Side-chain requirements for a nanobody against a bacterial NAD(P)H-dependent oxidoreductase

A surface where a β-strand lies beside helices poses two chemical problems at once. Its nonpolar patches must be covered by side chains of matching shape, while its backbone groups and polar side chains need new partners if they are to give up water. Such a site on a bacterial NAD(P)H-dependent oxidoreductase was the target of the nanobody examined here. Every structure was predicted and every statement about binding was inferred from those models, with nothing measured.

Target sequence: MKITVLVGNPGAKSRTLALAQSLAEAIVSRLGLDDAAVQTIDLADHASELFDWGSATVSAFNTAVAGSDLVLVASPTYKAAYTGMLKAFLDRYDTNGLAGVIAIPVMTGGSPAHMLAPDTTLRPLLVELGASVPTRSLYVMTSQLDGMDAIFSQWLDANERALAGALRIPA

Starting nanobody: QVQLQESGGGLVQAGGSLRLSCKASGIIFNEYFMTWYRQAPGKERELVALILSFGFGVTVDSVKGRFTISRDNVQNTVYLEMNNLKPEDTAVYYCNARGLTSSADYWGQGTQVTVSS

Structure prediction before any mutation:
Amino acid sequence: MKITVLVGNPGAKSRTLALAQSLAEAIVSRLGLDDAAVQTIDLADHASELFDWGSATVSAFNTAVAGSDLVLVASPTYKAAYTGMLKAFLDRYDTNGLAGVIAIPVMTGGSPAHMLAPDTTLRPLLVELGASVPTRSLYVMTSQLDGMDAIFSQWLDANERALAGALRIPA
Amino acid sequence: QVQLQESGGGLVQAGGSLRLSCKASGIIFNEYFMTWYRQAPGKERELVALILSFGFGVTVDSVKGRFTISRDNVQNTVYLEMNNLKPEDTAVYYCNARGLTSSADYWGQGTQVTVSS
Repeated sequence: MKITVLVGNPGAKSRTLALAQSLAEAIVSRLGLDDAAVQTIDLADHASELFDWGSATVSAFNTAVAGSDLVLVASPTYKAAYTGMLKAFLDRYDTNGLAGVIAIPVMTGGSPAHMLAPDTTLRPLLVELGASVPTRSLYVMTSQLDGMDAIFSQWLDANERALAGALRIPA
Repeated sequence: QVQLQESGGGLVQAGGSLRLSCKASGIIFNEYFMTWYRQAPGKERELVALILSFGFGVTVDSVKGRFTISRDNVQNTVYLEMNNLKPEDTAVYYCNARGLTSSADYWGQGTQVTVSS
């Protein structure tokens, strides 16, 4: 089982990254995936190459994401949507470039006004690229980060069956 | 404290093969993605191959089908298997380790590969 946490925050070591890594840990624990290979790609560390279509490093990251069983795609909410940085990375795929990937859209934000941003912006983008998104997306306000364990538990309670089925985890 | 030590370079005839090794010490090896770079005289250093911590490797188009990257996380070693070598593959080959979620960036001293026609 290969799990990738892909983070499109312009700042390195962001709260969005921390949230997404914690969600990946919660998924691994809940689904009993203790031997899963989990990796993180923090796009902030590679921002200077995202518009270089000849970059071998970014192309390798594109291939690694497309070869994952599960990808958590995480972004802060900028202008009611995902970041331009995340879009620059994802624009490098052809249509169906994420076929066979199970994806979970994850966004952080400062306002309840944007609670639907992951489902209305990021989910459609991932589906356009051929990913399957079997769960509800996750939106977490920065004011809620101290209580994220309860948020993850409730989200997993609602989505665990669909996620396990999509990942073909035996019952 | 951190050391990356390349080996396996040398002189080889065109069409021949070499296997480069890079042994890492002083790091937690599976927290790093490993990269082979090369630098020909008078040229900029270029990426050749990259491998992620769980063994997902990628090569650039110019060496695709001829070069293979692999890693052994027990031996803390990354390999570059180079087949059907061409004179344009002549360069110093460098091993690089970069942190997956950090700014850590370590380099080896390099190993010379020379492909004669």

Residues are numbered sequentially along each chain, without an antibody numbering scheme. The site comprised the target's strand from A37 to D42 and its helical residues between D45 and A64. A script chose the mutations, all in the nanobody, and each mutant was made from and compared with the working design, the best design up to that point.

1. L52Q, in CDR2, was computed to be unfavorable. The leucine had rested against target Q39 and A64, spanning strand and helix, and with glutamine the nanobody could no longer be placed reliably. A polar amide was probably a poor substitute for hydrocarbon in this partly enclosed position.

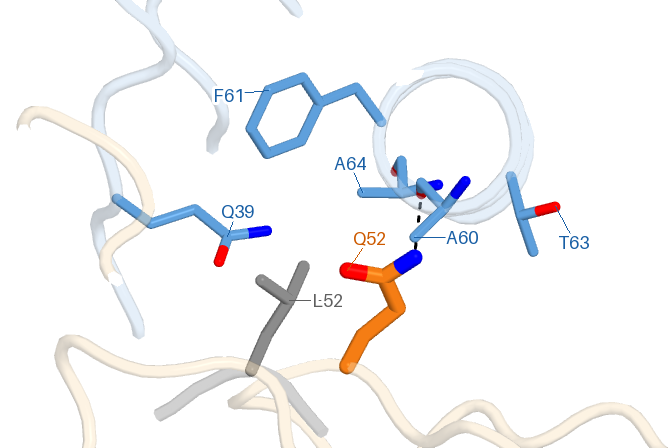
The L52Q mutation, with the old side chain in gray, the new one in orange, and target Q39, A60, F61, T63 and A64 in blue. Only one of the repeated predictions is pictured each time, with dashes for its possible hydrogen bonds; only those that persist from model to model count as bonds in the text.

2. F56I, also in CDR2, left predicted binding essentially unchanged. Isoleucine kept the ring's contacts with target T63 and A64 but did not reach G67. Elsewhere, binder L52 met target A60, and binder L100 formed a main-chain hydrogen bond with target D42. These adjustments brought no net advantage, and F56 was retained.

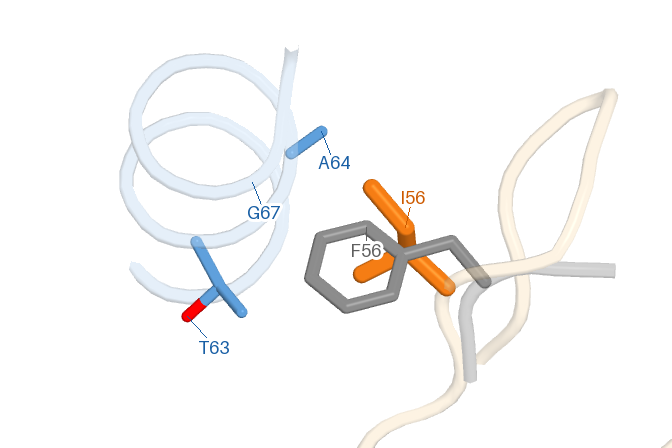
F56I beside target T63, A64 and G67.

3. With F33A, in CDR1, predicted binding was weaker. The phenylalanine had lain against two target rings, H46 and F61, and the mutant yielded no dependable model of the complex. A methyl group presumably could not fill the space between these aromatic partners.

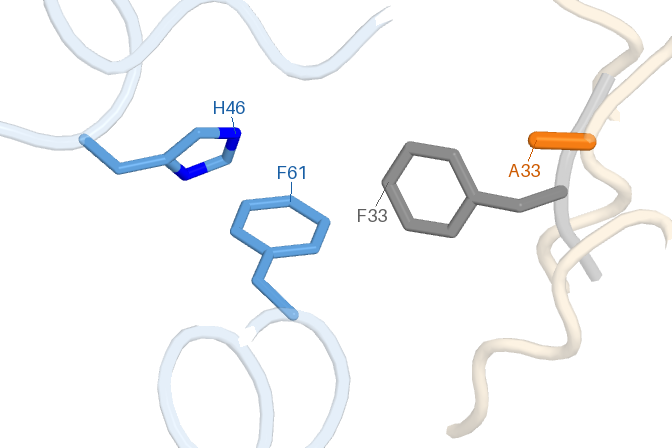
F33A with target H46 and F61.

4. The L52V mutant came out behind in the prediction. Its docking was uncertain, whereas leucine had reached both Q39 and A64 of the target. Valine is nonpolar but shorter and β-branched, so this result and that of L52Q together suggested a need for both the length and the hydrophobicity of leucine.

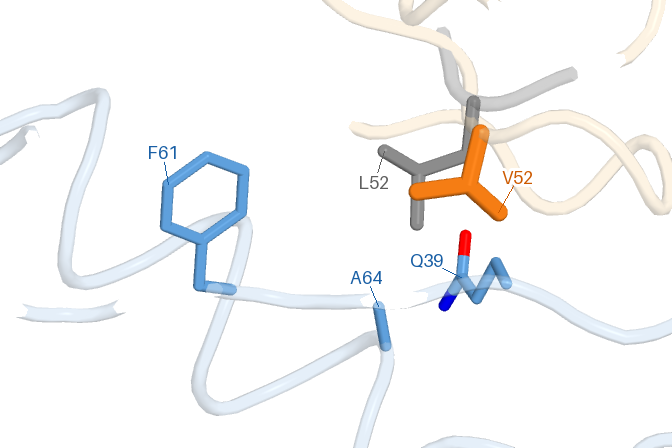
L52V near target Q39, F61 and A64.

5. R98S, in CDR3, weakened predicted binding. Arginine had formed a hydrogen bond with target H46, and no well-defined complex emerged with serine. Although serine can also form hydrogen bonds, it was probably too short to reach the same partner, and it lacks a positive charge to complement the acidic residues nearby.

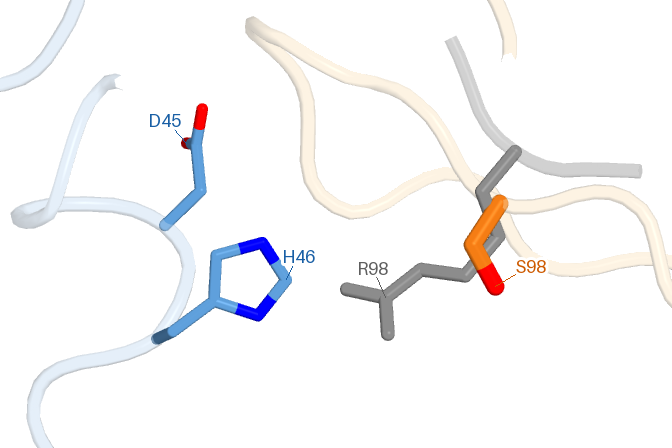
R98S with target D45 and H46.

6. The CDR2 mutation L50D was computed to be unfavorable. Leucine had covered T57 and A60 on the target helix, while the aspartate mutant had no trustworthy placement. The likely cost was that of stripping water from a carboxylate against a surface with no compensating charge.

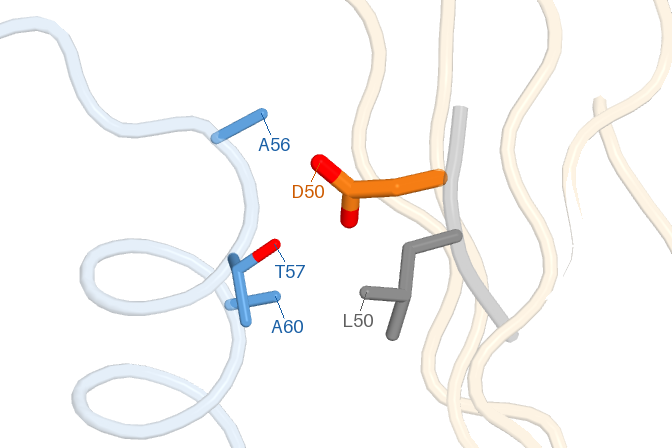
L50D facing target A56, T57 and A60.

7. T101S, in CDR3, came out ahead in the prediction and became the working design. Serine stayed against target T40, although the backbone hydrogen bond to target K13 disappeared, as did the contact of binder V58 with target T63. In exchange, the backbones of binder G99 and L100 bonded to target H46, and L100 paired its main chain with that of target D42. Removing the threonine methyl group appeared to let the loop settle along the strand.

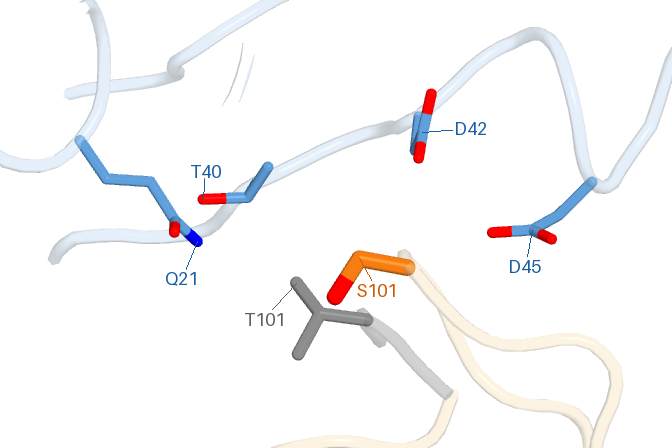
T101S among target Q21, T40, D42 and D45.

8. Predicted binding was stronger with L100M, which was carried forward alongside T101S. Leucine had touched target F61, whereas methionine lay against Q39 and I41 of the strand and preserved the backbone bonds to D42 and H46. Binder L52 and F56 also shifted from target A64 to A60. The longer, unbranched side chain may have followed the strand surface more closely without displacing the loop.

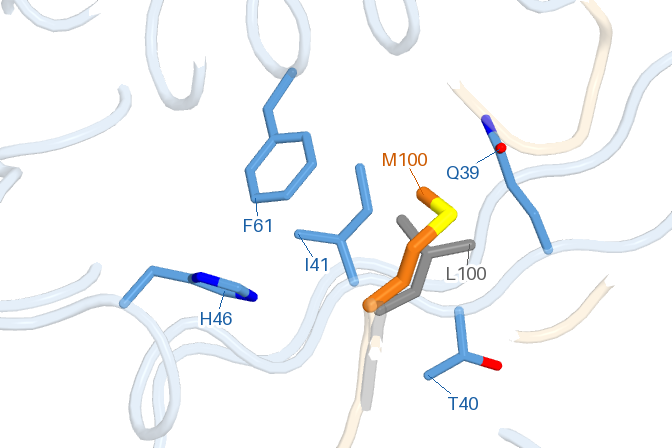
L100M with target Q39, T40, I41, H46 and F61.

9. The S101N mutant fell behind the working design in the prediction. Asparagine touched target T40 just as serine had, so the contacts did not explain the difference.

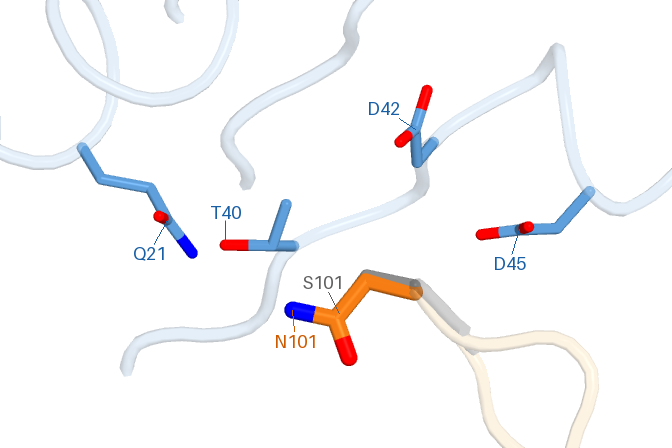
S101N near target Q21, T40, D42 and D45.

10. V58K, in CDR2, was computed to be neutral and was not adopted. Valine had only grazed target A60, and lysine made similarly slight contact with target A56 and S59. The position seemed to lie at the rim of the interface, where a charge could remain in water.

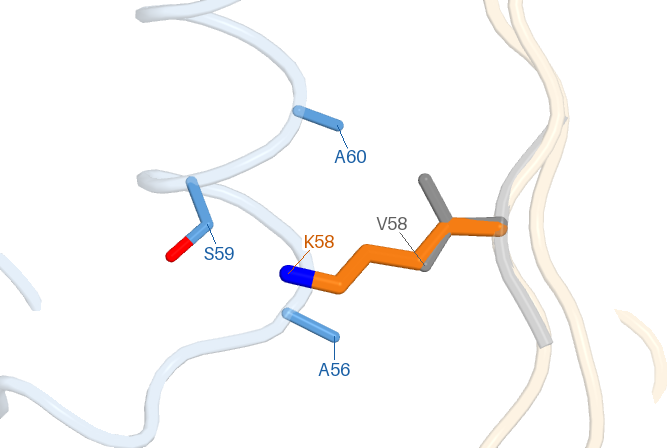
V58K beside target A56, S59 and A60.

11. With F54L, in CDR2, predicted binding was much stronger, and the mutation joined the working design. Phenylalanine had contacted target K2, A37, V38 and Q39. Leucine kept the contacts along A37 to Q39 and gave up K2, while binder S53 lost a hydrogen bond to target Q39. A smaller aliphatic group may have fitted the strand better than a rigid ring, but the contacts alone did not account for so large a gain.

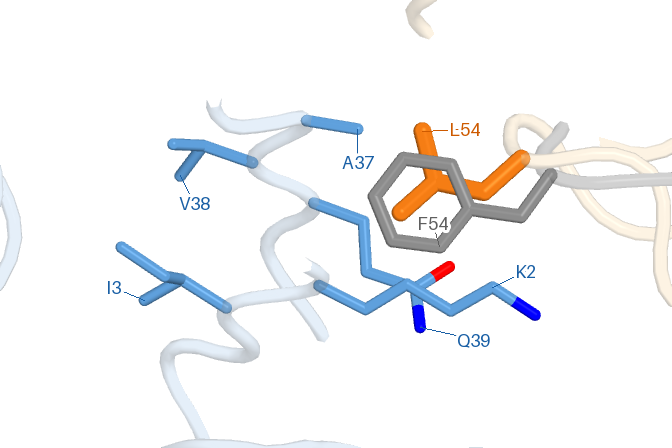
F54L with target K2, I3, A37, V38 and Q39.

12. V58K, tried again in the design carrying L54, made no appreciable difference to predicted binding. Valine now had no persistent target contact, whereas lysine formed a hydrogen bond with target S59, and the bond between binder S53 and target Q39 returned. Exposed hydrogen bonds compete with water, which may explain why these added so little. V58 remained.

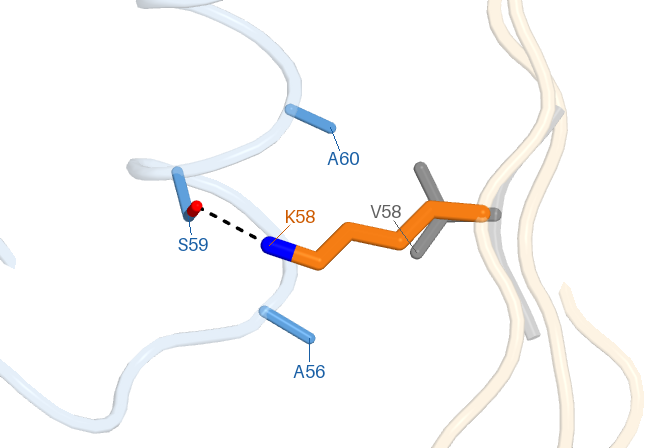
V58K in the L54 background, with target A56, S59 and A60.

13. G99Y, in CDR3, was computed to be strongly unfavorable. The glycine backbone had bonded to target H46, and with tyrosine no reliable binding arrangement was found. Glycine allows close approach and unusual backbone angles, either of which a large aromatic residue could have denied the loop.

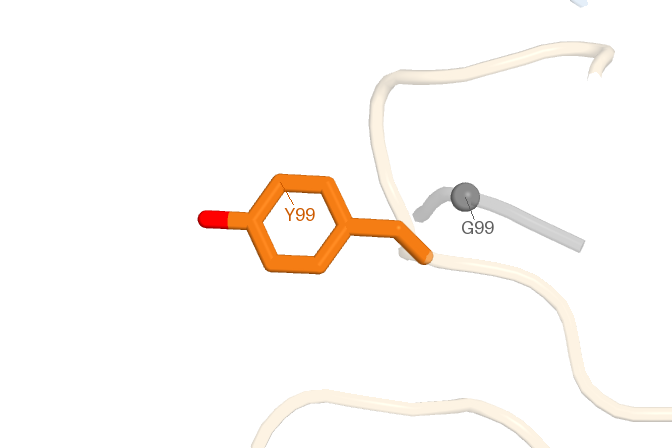
G99Y, with no target residue near enough to be drawn.

14. The reversion M100L came out far behind in the prediction. In the working design, methionine now touched both I41 and F61 of the target. Leucine retained F61 and the backbone bonds to D42 and H46 but lost I41. Binder L52 also left target A60, binder V58 moved onto it, and binder S53 regained its bond to target Q39. Consistent with the earlier L100M result, reaching I41 appeared to be an advantage of methionine.

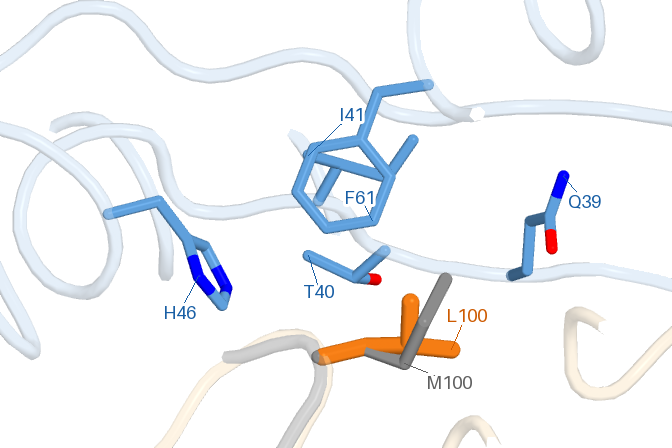
M100L among target Q39, T40, I41, H46 and F61.

15. S101V made predicted binding much weaker. Valine touched target D42 as well as T40 and recovered the backbone bond to K13, but binder G99 and M100 lost their bonds to target H46, and M100 its pairing with target D42. New contacts of binder F56 and V58 with the helix did not compensate. The pattern resembled that of the original threonine, suggesting that a β-branched residue here held the loop in a less suitable position.

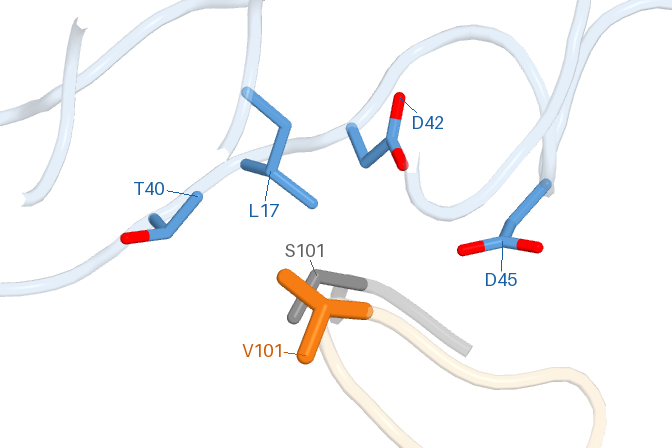
S101V with target L17, T40, D42 and D45.

16. F56I, repeated in the current working design, again came out level in the prediction and was not kept. Phenylalanine had covered target A60 and T63, whereas isoleucine covered T63 and A64, leaving A60 to binder V58. This part of the helix seemed to accept either hydrophobic shape.

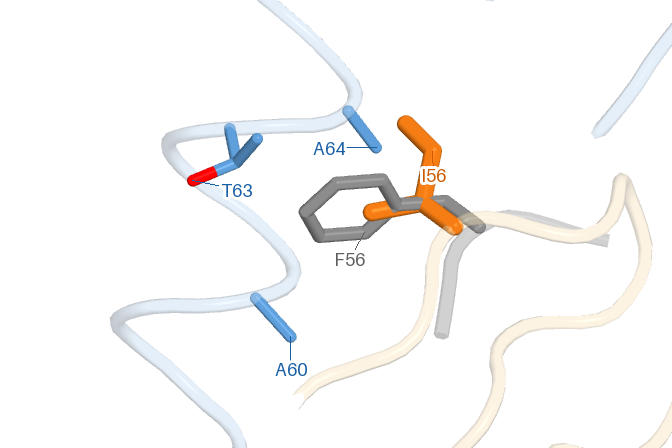
F56I against target A60, T63 and A64.

17. M100A was computed to be highly unfavorable. Alanine only brushed target T40, D42, D45 and H46, having lost both the packing against I41 and F61 and the backbone hydrogen bonds. The CDR2 contacts along the helix were also rearranged. Since alanine has the same backbone groups, the methionine side chain had probably anchored them in position to bond.

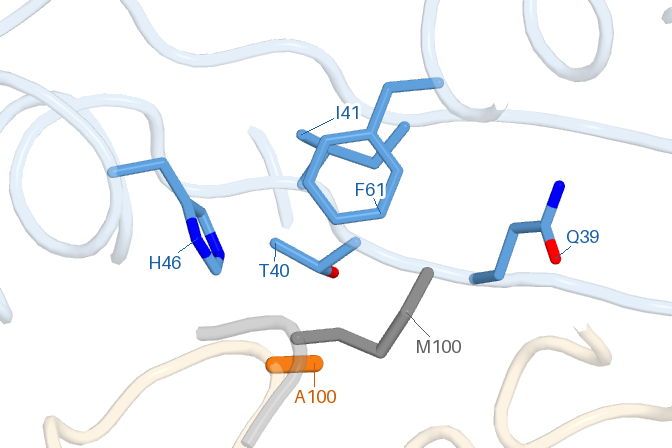
M100A with target Q39, T40, I41, H46 and F61.

18. Predicted binding was far weaker with S101L. Leucine still touched target T40, but the neighboring binder residue M100 lost its backbone bond to target H46 and its contact with F61. The added bulk apparently displaced the loop, in keeping with serine having outperformed every larger residue tried here.

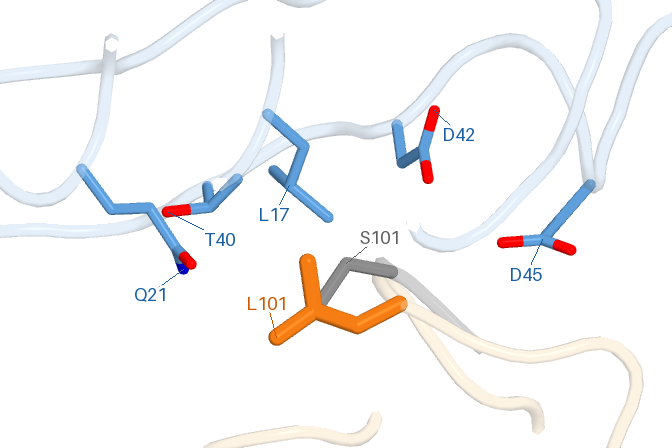
S101L near target L17, Q21, T40, D42 and D45.

The best design overall was F54L+L100M+T101S. It came out far ahead of the starting nanobody in the prediction, and its interface was modelled with confidence.

Final nanobody: QVQLQESGGGLVQAGGSLRLSCKASGIIFNEYFMTWYRQAPGKERELVALILSLGFGVTVDSVKGRFTISRDNVQNTVYLEMNNLKPEDTAVYYCNARGMSSSADYWGQGTQVTVSS

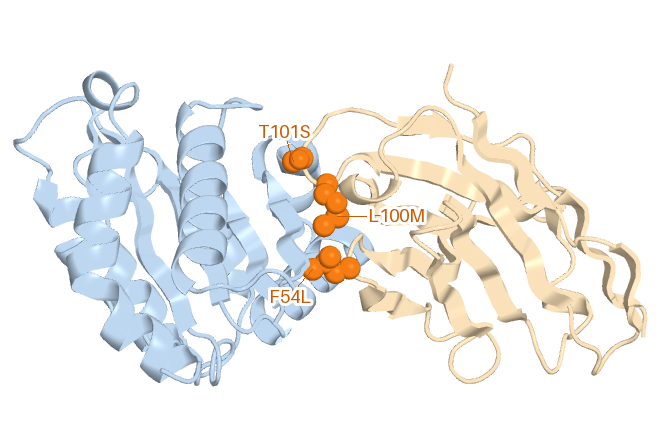
The final complex, with the target in pale blue, the nanobody in pale orange, and the side chains that differ from the start as orange spheres.

The predictions favored a binder whose CDR3 backbone lay close enough to hydrogen-bond with the target: G99 and M100 with target H46, M100 with target D42, and S102 with target D45. This arrangement was best served by glycine at binder position 99, a long, flexible methionine at 100 reaching target I41 and F61, and a small serine at 101 against target T40. Beside them, binder R98 supplied a long cationic side chain that bonded to target H46 and formed a salt bridge with E49.

Around this loop, the predictions favored nonpolar coverage, with an aromatic ring at binder position 33 against target H46, T57 and F61, leucines at 50 and 52 on the helix, and leucine in preference to phenylalanine at 54 on the strand. Binder positions 56 and 58 tolerated the alternatives tried, without benefit. The changes to avoid, by the same predictions, were polar or charged replacements at 50 and 52, shorter side chains at 33, 52, 98 and 100, and added bulk at 99 or 101.